# Shaping a helical minibinder against a MarR-type protein

The target is an HTH marR-type domain-containing protein from Pseudomonadota: MTEGPDILAMPGHLIRRLQQQATALFGEAMAETDMRLTPVQFAALSALAHAPGMDQATLAATISYDRATIGGVVDRLVARGVIARAVSQTDRRARVLSLTPEGQALLARARPLVETVQEQILAPLPEAERATFMAQLRRVAGAE

The starting design is a minibinder of 93 residues: SLRLIIQIIEQFKRLQRVNVTLFFLDDQKHTIVMALERNKEKRARSGLPDVDTGADKVLQAQLAKVDAKIAVQDKVLAAEEARLKQLEAALAS

Here is the predicted structure of the unmutated complex.
């Protein structure tokens, strides 16, 4: 038997609550530091560390955002000096993205903190259940 | 000095508030852009002309408002970053 309005048990509602909680945890952690990152900014830096030299369209697809929105995110990171934008050596119309040395240093500082935030998101689950939860979450999100 | 250190800490908080605002505005923009793209795909699959509808015009008006808010916050961000650099230079001297 369900208790309360049935919307409160629906996956869409629960996913919205999780996003709000994850965003709050990330923001609270960052407010204690001078790193000044948002989740999308960290995702962009992380993607470029994994595959340097990707273009903006590929970055957008990699982190699940549209090209126009990611353009603004990239512009802010370029202005901050953590991402460099260059003309492709093989296609002068294409622009490729990479981390600067400052961006690499920022990502290295941020990664342990972001990993702690991920653990905090999952903290309500017993340690033994977390791998199963993540596998099912990846399946539902289409990220297998 | 202690006053400069306090000012720098407060400036970090101001910058983070602007960043959070921009994060939510970027998320709103993404949602609107995806809705416009889905409408275009639906028309293409149905053999309809690639012409903006009344629903598209409403979404485009919403997108313009979000972009205007982003532009305001981008100016605030640039100003607050410049202020932080000034405070850091003052502390280092």

Binder helix 1 runs along the site, meeting one target loop at D34 to T38, another at Y65 and D66, and helical residues including T23, P39, V40 and T69. Both binder helices contribute side chains around target R76. All structures and binding effects here are computed rather than measured.

Each round mutates the working design, meaning the best design so far, and is judged against it. Mutations carry forward only when the prediction improves.

## The flanks of the site and target R76

Round 1 makes F24V in helix 1 and E81I in helix 2, for a loss of predicted affinity. The binder's F24 ring rests against target T23, and its E81 forms a salt bridge with target R36. Valine is shorter and isoleucine is uncharged, and neither keeps a steady contact. Either loss could matter, and the starting design stays.

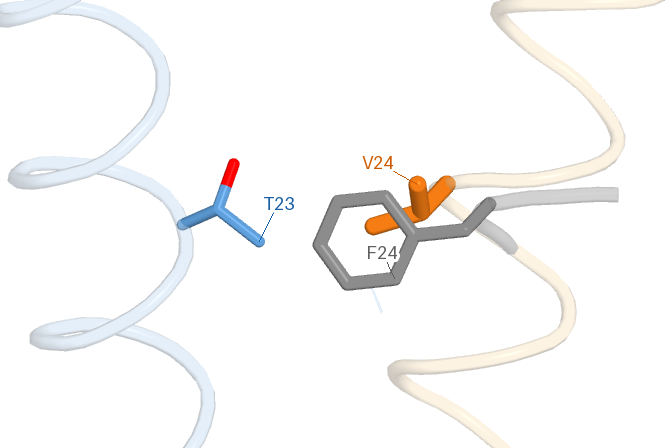
F24V beside target T23, with the old side chain in gray, the new one in orange and target residues in blue. The close-ups each come from a single predicted structure, whose polar contacts are dashed; the text goes by what most predictions agree on, which may be fewer bonds.

Round 2 tries L15S and D26R in helix 1, and binding drops sharply in the model. Binder L15 lies against target R36, while binder D26 touches target T69 and pairs with R76. The variant cannot be placed reliably, so its contacts are unknown. Charge repulsion from target R76 is a plausible cause, as is the loss of leucine's bulk.

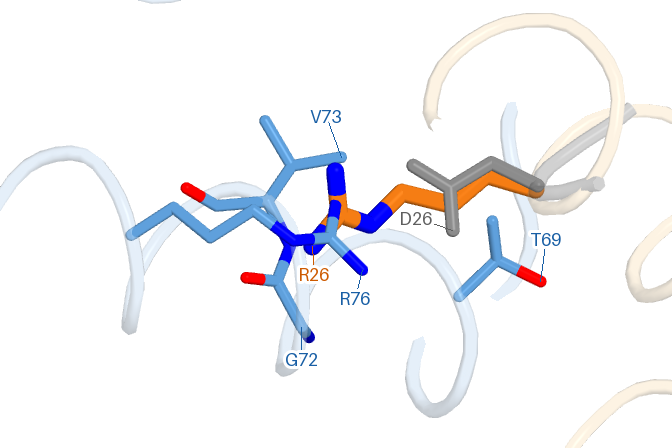
D26R laid onto the earlier design's pose, with target T69, G72, V73 and R76.

In round 3, the predicted change in binding for D27Q and D52P is an increase. On helix 1, D27 only grazes target Q19 and Y65, whereas the longer, neutral glutamine lies against Y65 and hydrogen bonds to it. Binder position 52 sits in a loop and has no steady target contact before or after. Glutamine is the likelier contributor, though proline could act by stiffening the loop. Both mutations enter the working design.

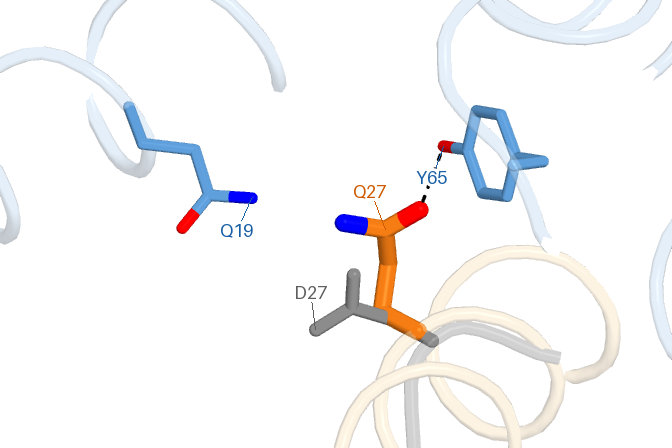
D27Q with target Q19 and Y65.

Round 4 introduces D74H in helix 2, and computed affinity worsens greatly. The aspartate forms a salt bridge with target R76, which a mostly neutral histidine is poorly suited to replace. No dependable bound arrangement emerges, but this lone mutation suggests that the ion pair is important.

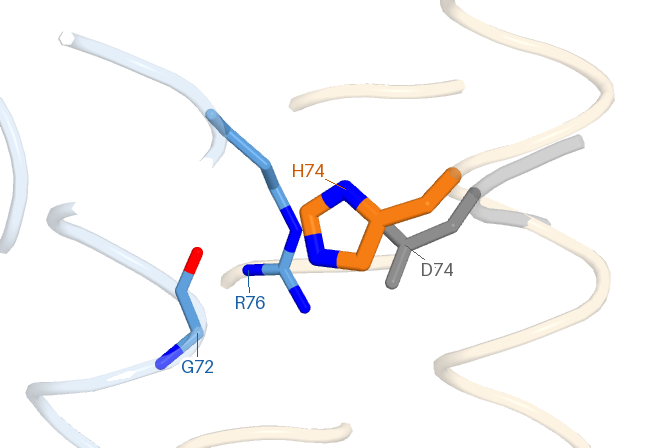
D74H superimposed on the earlier design's pose, with target G72 and R76.

## Helix 1 and the two target loops

Once L15E and H30K are made in round 5, the binder is expected to grip far more loosely than the working design. Binder E15 keeps its contact with target R36 and adds a salt bridge. Binder H30, however, had fitted against target Y65, D66 and T69, hydrogen bonding to the backbone and side chain of D66; lysine merely touches D66. Binder Q27 also loses its packing against target Y65, and binder V33 shifts from target D66 to A68. The new ion pair apparently cannot make up for the histidine's network.

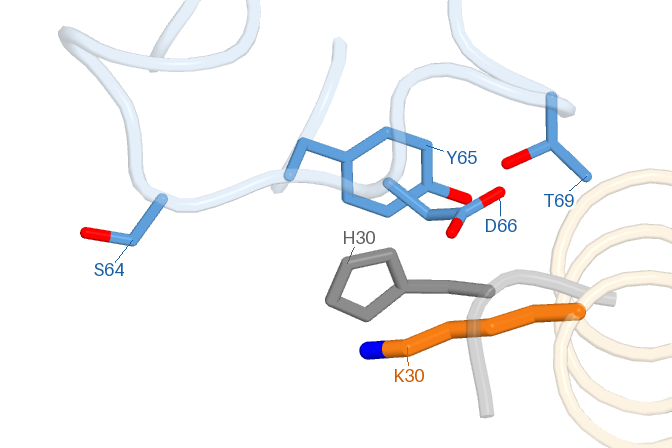
H30K with target S64, Y65, D66 and T69.

The round 6 variant, Q16D with K29Q, shows a large loss of predicted affinity. Binder Q16 touches target R36 and hydrogen bonds to the backbone of L37, while binder K29 lies across target A68 and T69. Aspartate is shorter than glutamine and lacks its amide donor, which could break the backbone bond. The variant's placement is too uncertain to confirm this, and K29Q may share the responsibility.

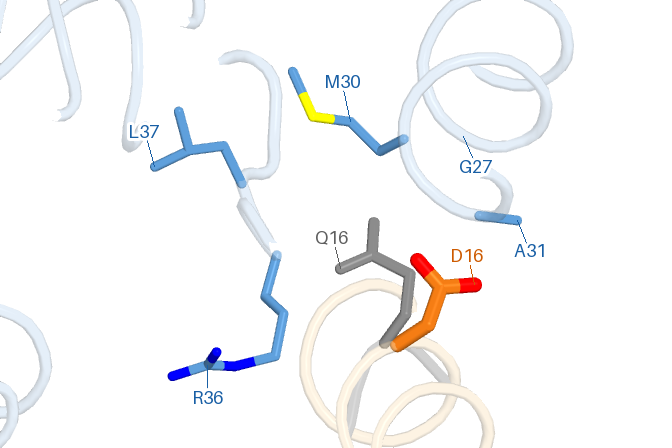
Q16D laid onto the earlier design's pose, with target G27, M30, A31, R36 and L37.

Round 7 tries F12N, and modelled binding rises. Phenylalanine leans on target D34; asparagine keeps that contact and adds a hydrogen bond to target R36. A small polar amide seems to suit this charged loop better than an aromatic ring. The gain comes even though binder Q27 loses its contacts with target Y65, and N12 is carried forward.

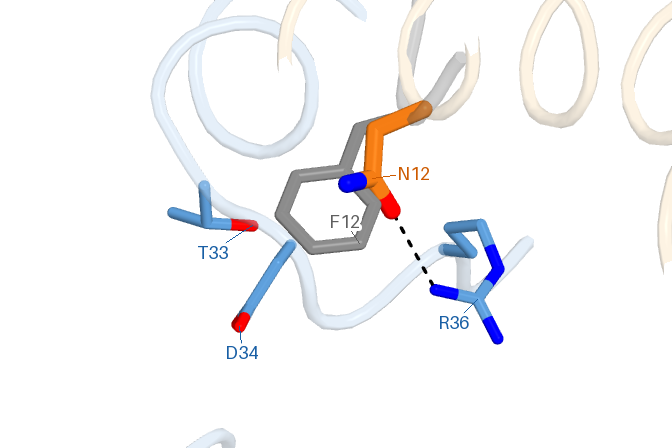
F12N with target T33, D34 and R36.

## The middle of helix 1

For F23D and Q86E in round 8, the computed change in binding is essentially none. Binder F23 covers target T38, P39 and V40, whereas aspartate reaches only T38. Position 86 on helix 2 has no steady target contact in either form. The contacts do not explain why giving up so much packing costs so little. Neither mutation is kept.

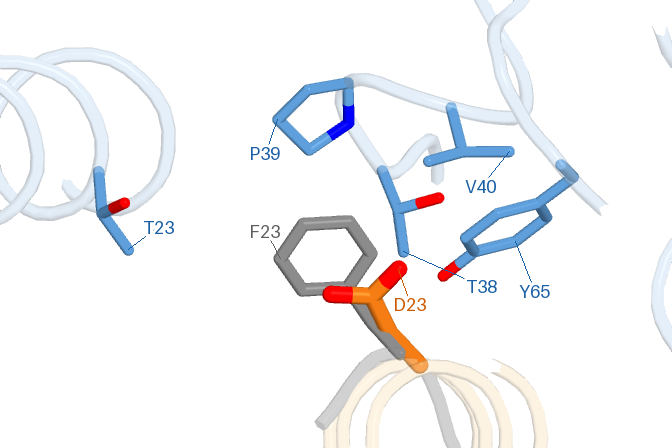
F23D with target T23, T38, P39, V40 and Y65.

Round 9 combines F24Q and D26S, and predicted affinity is much worse. Binder position 24 lets go of target T23, and the serine at 26 only brushes target T69 and R76, with no salt bridge. As in round 2, removing this acid accompanies a large loss, although neither round changes it alone.

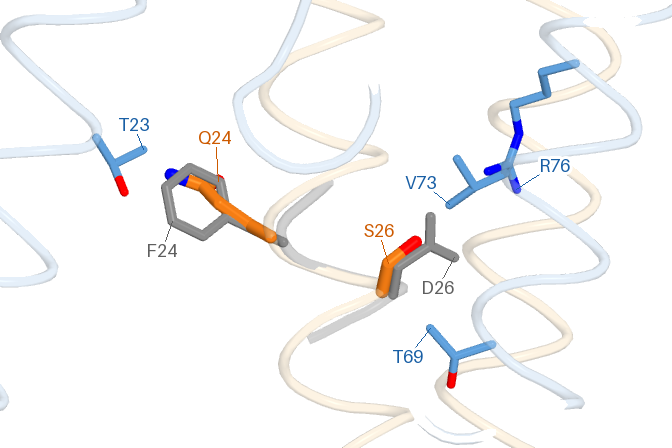
D26S and F24Q with target T23, T69, V73 and R76.

With F23Y and F24A in round 10, the binder is expected to hold about as tightly as the working design. Alanine loses target T23, but tyrosine picks it up while still covering target T38, P39 and V40. Binder N19 now touches target T38, and binder Q27 regains target Y65. These gains may offset the missing ring, or F24 may simply contribute little. The working design is unchanged.

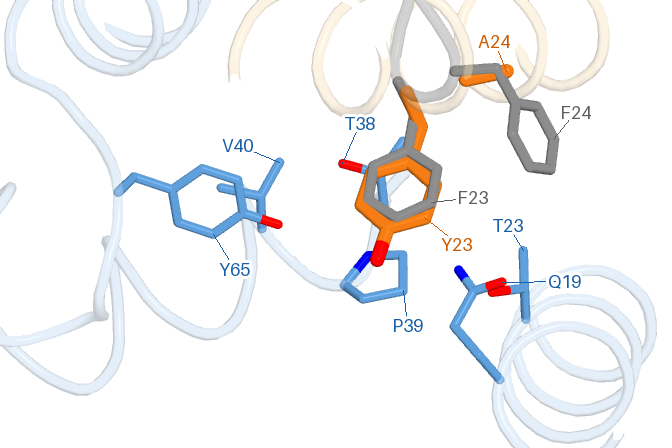
F23Y and F24A with target Q19, T23, T38, P39, V40 and Y65.

## Around the target's arginines

Round 11 pairs L22F in helix 1 with D74E in helix 2, giving a large loss of predicted affinity. Phenylalanine still touches target R76, glutamate still forms the salt bridge to it, and binder H30 gains a backbone hydrogen bond to target T69. The contacts therefore leave the result unexplained. One possibility is that two larger side chains fit poorly around the same arginine.

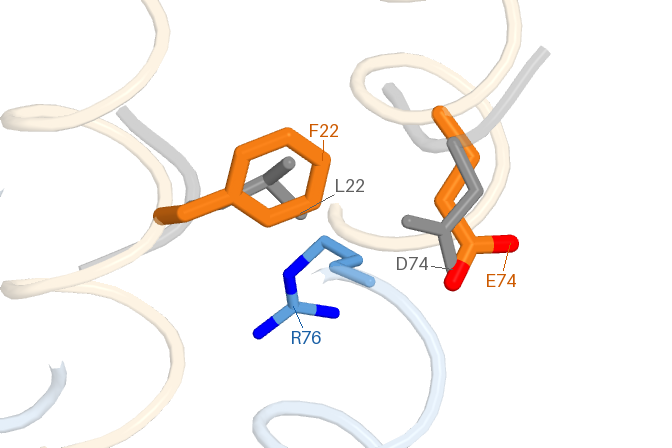
L22F and D74E with target R76.

Round 12 tries I5K and L15I in helix 1, and binding rises in the model. Position 5 makes no steady target contact as either residue. Isoleucine at 15 rests on target R36 as leucine did, and binder Q27 recovers its hydrogen bond and packing with target Y65. The different branching may subtly adjust how the helix sits, or lysine may act indirectly; their effects cannot be separated. Both join the working design.

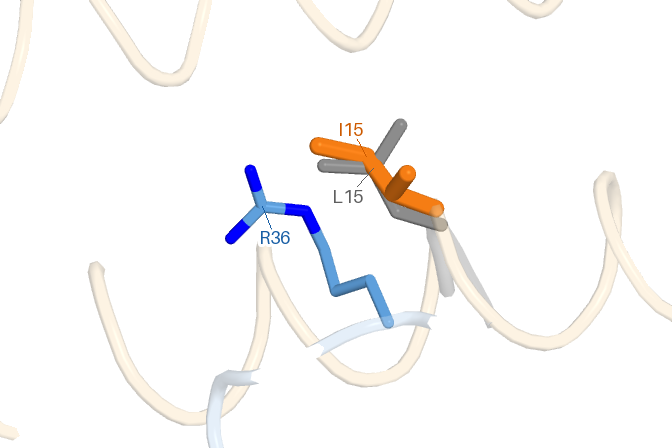
L15I with target R36.

In round 13, the predicted change in binding for I70W is a steep decrease. This helix 2 isoleucine scarcely reaches target R76, while tryptophan presses on both G72 and R76. Farther away, binder K13 gains target A31 and a salt bridge to E32, and binder Q16 gains target M30, but binder N12 and Q16 stop packing against target R36. The bulky ring seems to shift the whole binder, so added contacts need not mean a better fit.

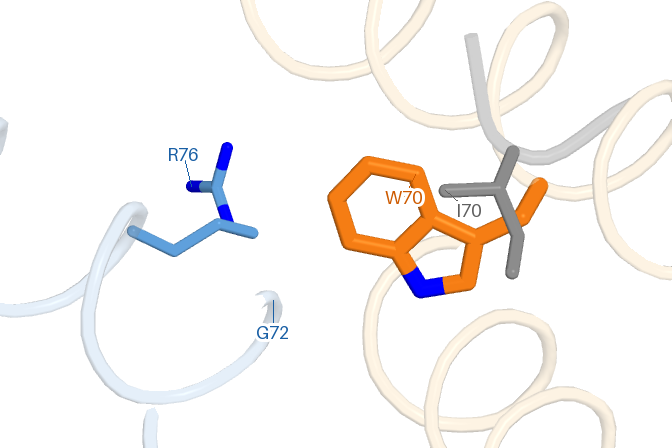
I70W with target G72 and R76.

## The face of helix 1 and its helix 2 neighbors

Round 14 introduces V20Q and H30S, and computed affinity worsens. Binder position 20 stays marginal, grazing target T38 before and G27 after. Serine at 30 keeps a hydrogen bond to target D66 and touches T69, but lacks histidine's packing on target Y65 and D66 and its bond to the D66 backbone. Binder K29 also loses target T69. Together with round 5, this suggests that the loop favors histidine's combination of a flat ring and hydrogen bonding.

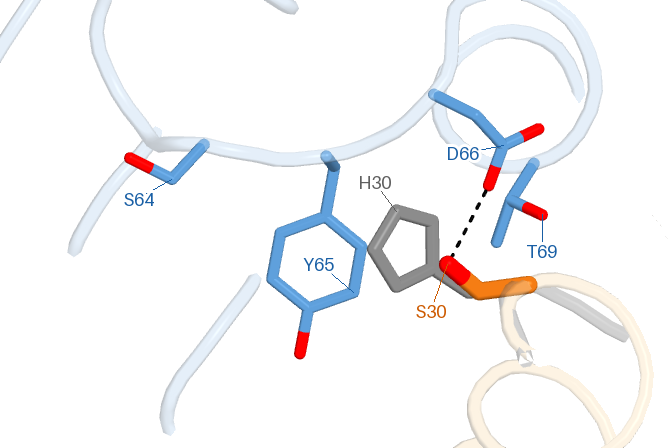
H30S with target S64, Y65, D66 and T69.

Once L22F and F24L are made in round 15, the predicted grip is looser. Binder F22 still meets target R76, but L24 makes no steady contact with target T23, and binder Q27 loses target Y65. Both variants containing L22F fare worse, which hints that leucine fits better there, although each carries a second mutation.

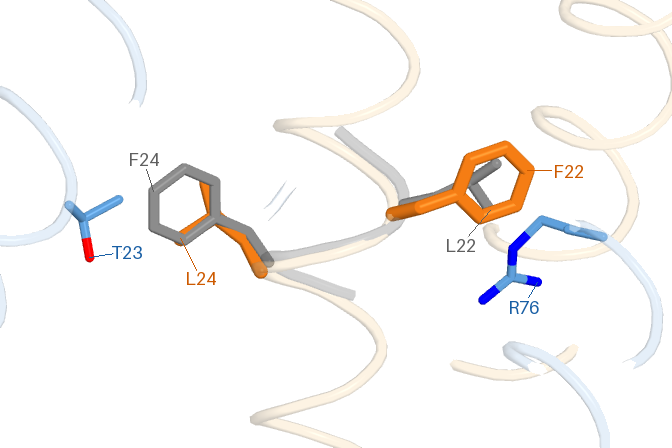
L22F and F24L with target T23 and R76.

The round 16 variant, F23I with L77E, suffers a large loss of predicted affinity. Isoleucine keeps target T38 and P39 and trades V40 for T23. On helix 2, L77 had lain against target R76, and glutamate hardly reaches it despite the complementary charge. Binder N12 and Q16 lose their packing on target R36, and Q16 its bond to the target L37 backbone. New contacts from binder N19, H30 and E81 to target T38, T69 and R36, respectively, do not compensate. Given the earlier tolerance at position 23, L77E is the likelier cause.

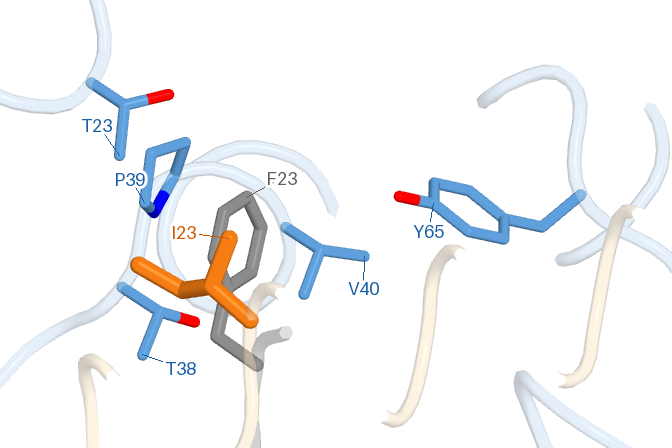
F23I with target T23, T38, P39, V40 and Y65.

Round 17 tries F23W and D74R, and modelled binding falls steeply. Tryptophan keeps target T38, P39 and V40 and adds T23. Arginine at 74 replaces the salt bridge with a positive charge right against target R76. Binder Q16 and N19 gain some packing, while binder N12, D26 and K29 lose theirs on target R36, T69 and A68, respectively. Charge reversal is the probable cause, consistent with the sensitivity of D74 in round 4.

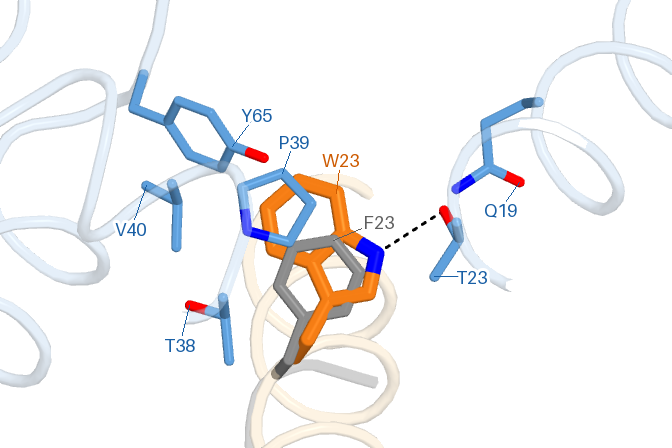
F23W with target Q19, T23, T38, P39, V40 and Y65.

## What the target wants from a binder

The best design overall is the working design from round 12, which carries I5K, F12N, L15I, D27Q and D52P. It has a confidently modelled interface and is predicted to bind far better than the start.

Its sequence is: SLRLKIQIIEQNKRIQRVNVTLFFLDQQKHTIVMALERNKEKRARSGLPDVPTGADKVLQAQLAKVDAKIAVQDKVLAAEEARLKQLEAALAS

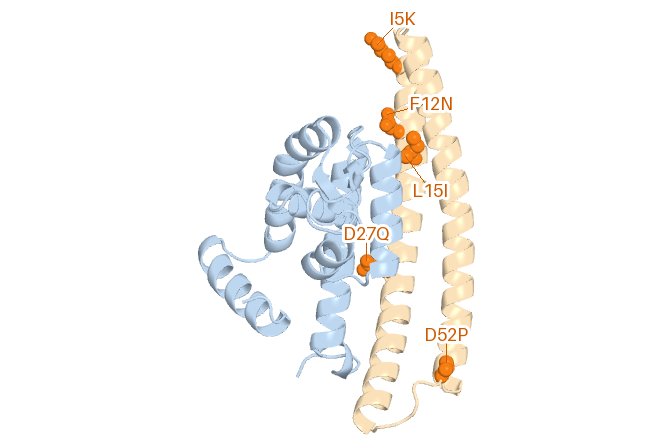
The final complex, with the target in pale blue, the binder in pale orange and side chains that differ from the start as orange spheres.

The predictions favor surrounding target R76 with two short acids, binder D26 and D74, and two leucines, L22 and L77. Of these, only D74 is tested alone. At the target loop around R36, they favor small or flexible amides that make hydrogen bonds, binder N12 and Q16 alongside the unvaried N19, with an aliphatic residue such as I15. Around target Y65 to T69, they favor binder H30, supported by Q27, K29 and the unvaried V33.

Binder position 23 appears more permissive, and F24 can be spared when tyrosine occupies 23. The changes the predictions disfavor are positive charge or extra bulk near target R76, removal of the acids or leucines around it, and substitutions that give up the hydrogen bonds from binder Q16 and H30 to the target's backbone.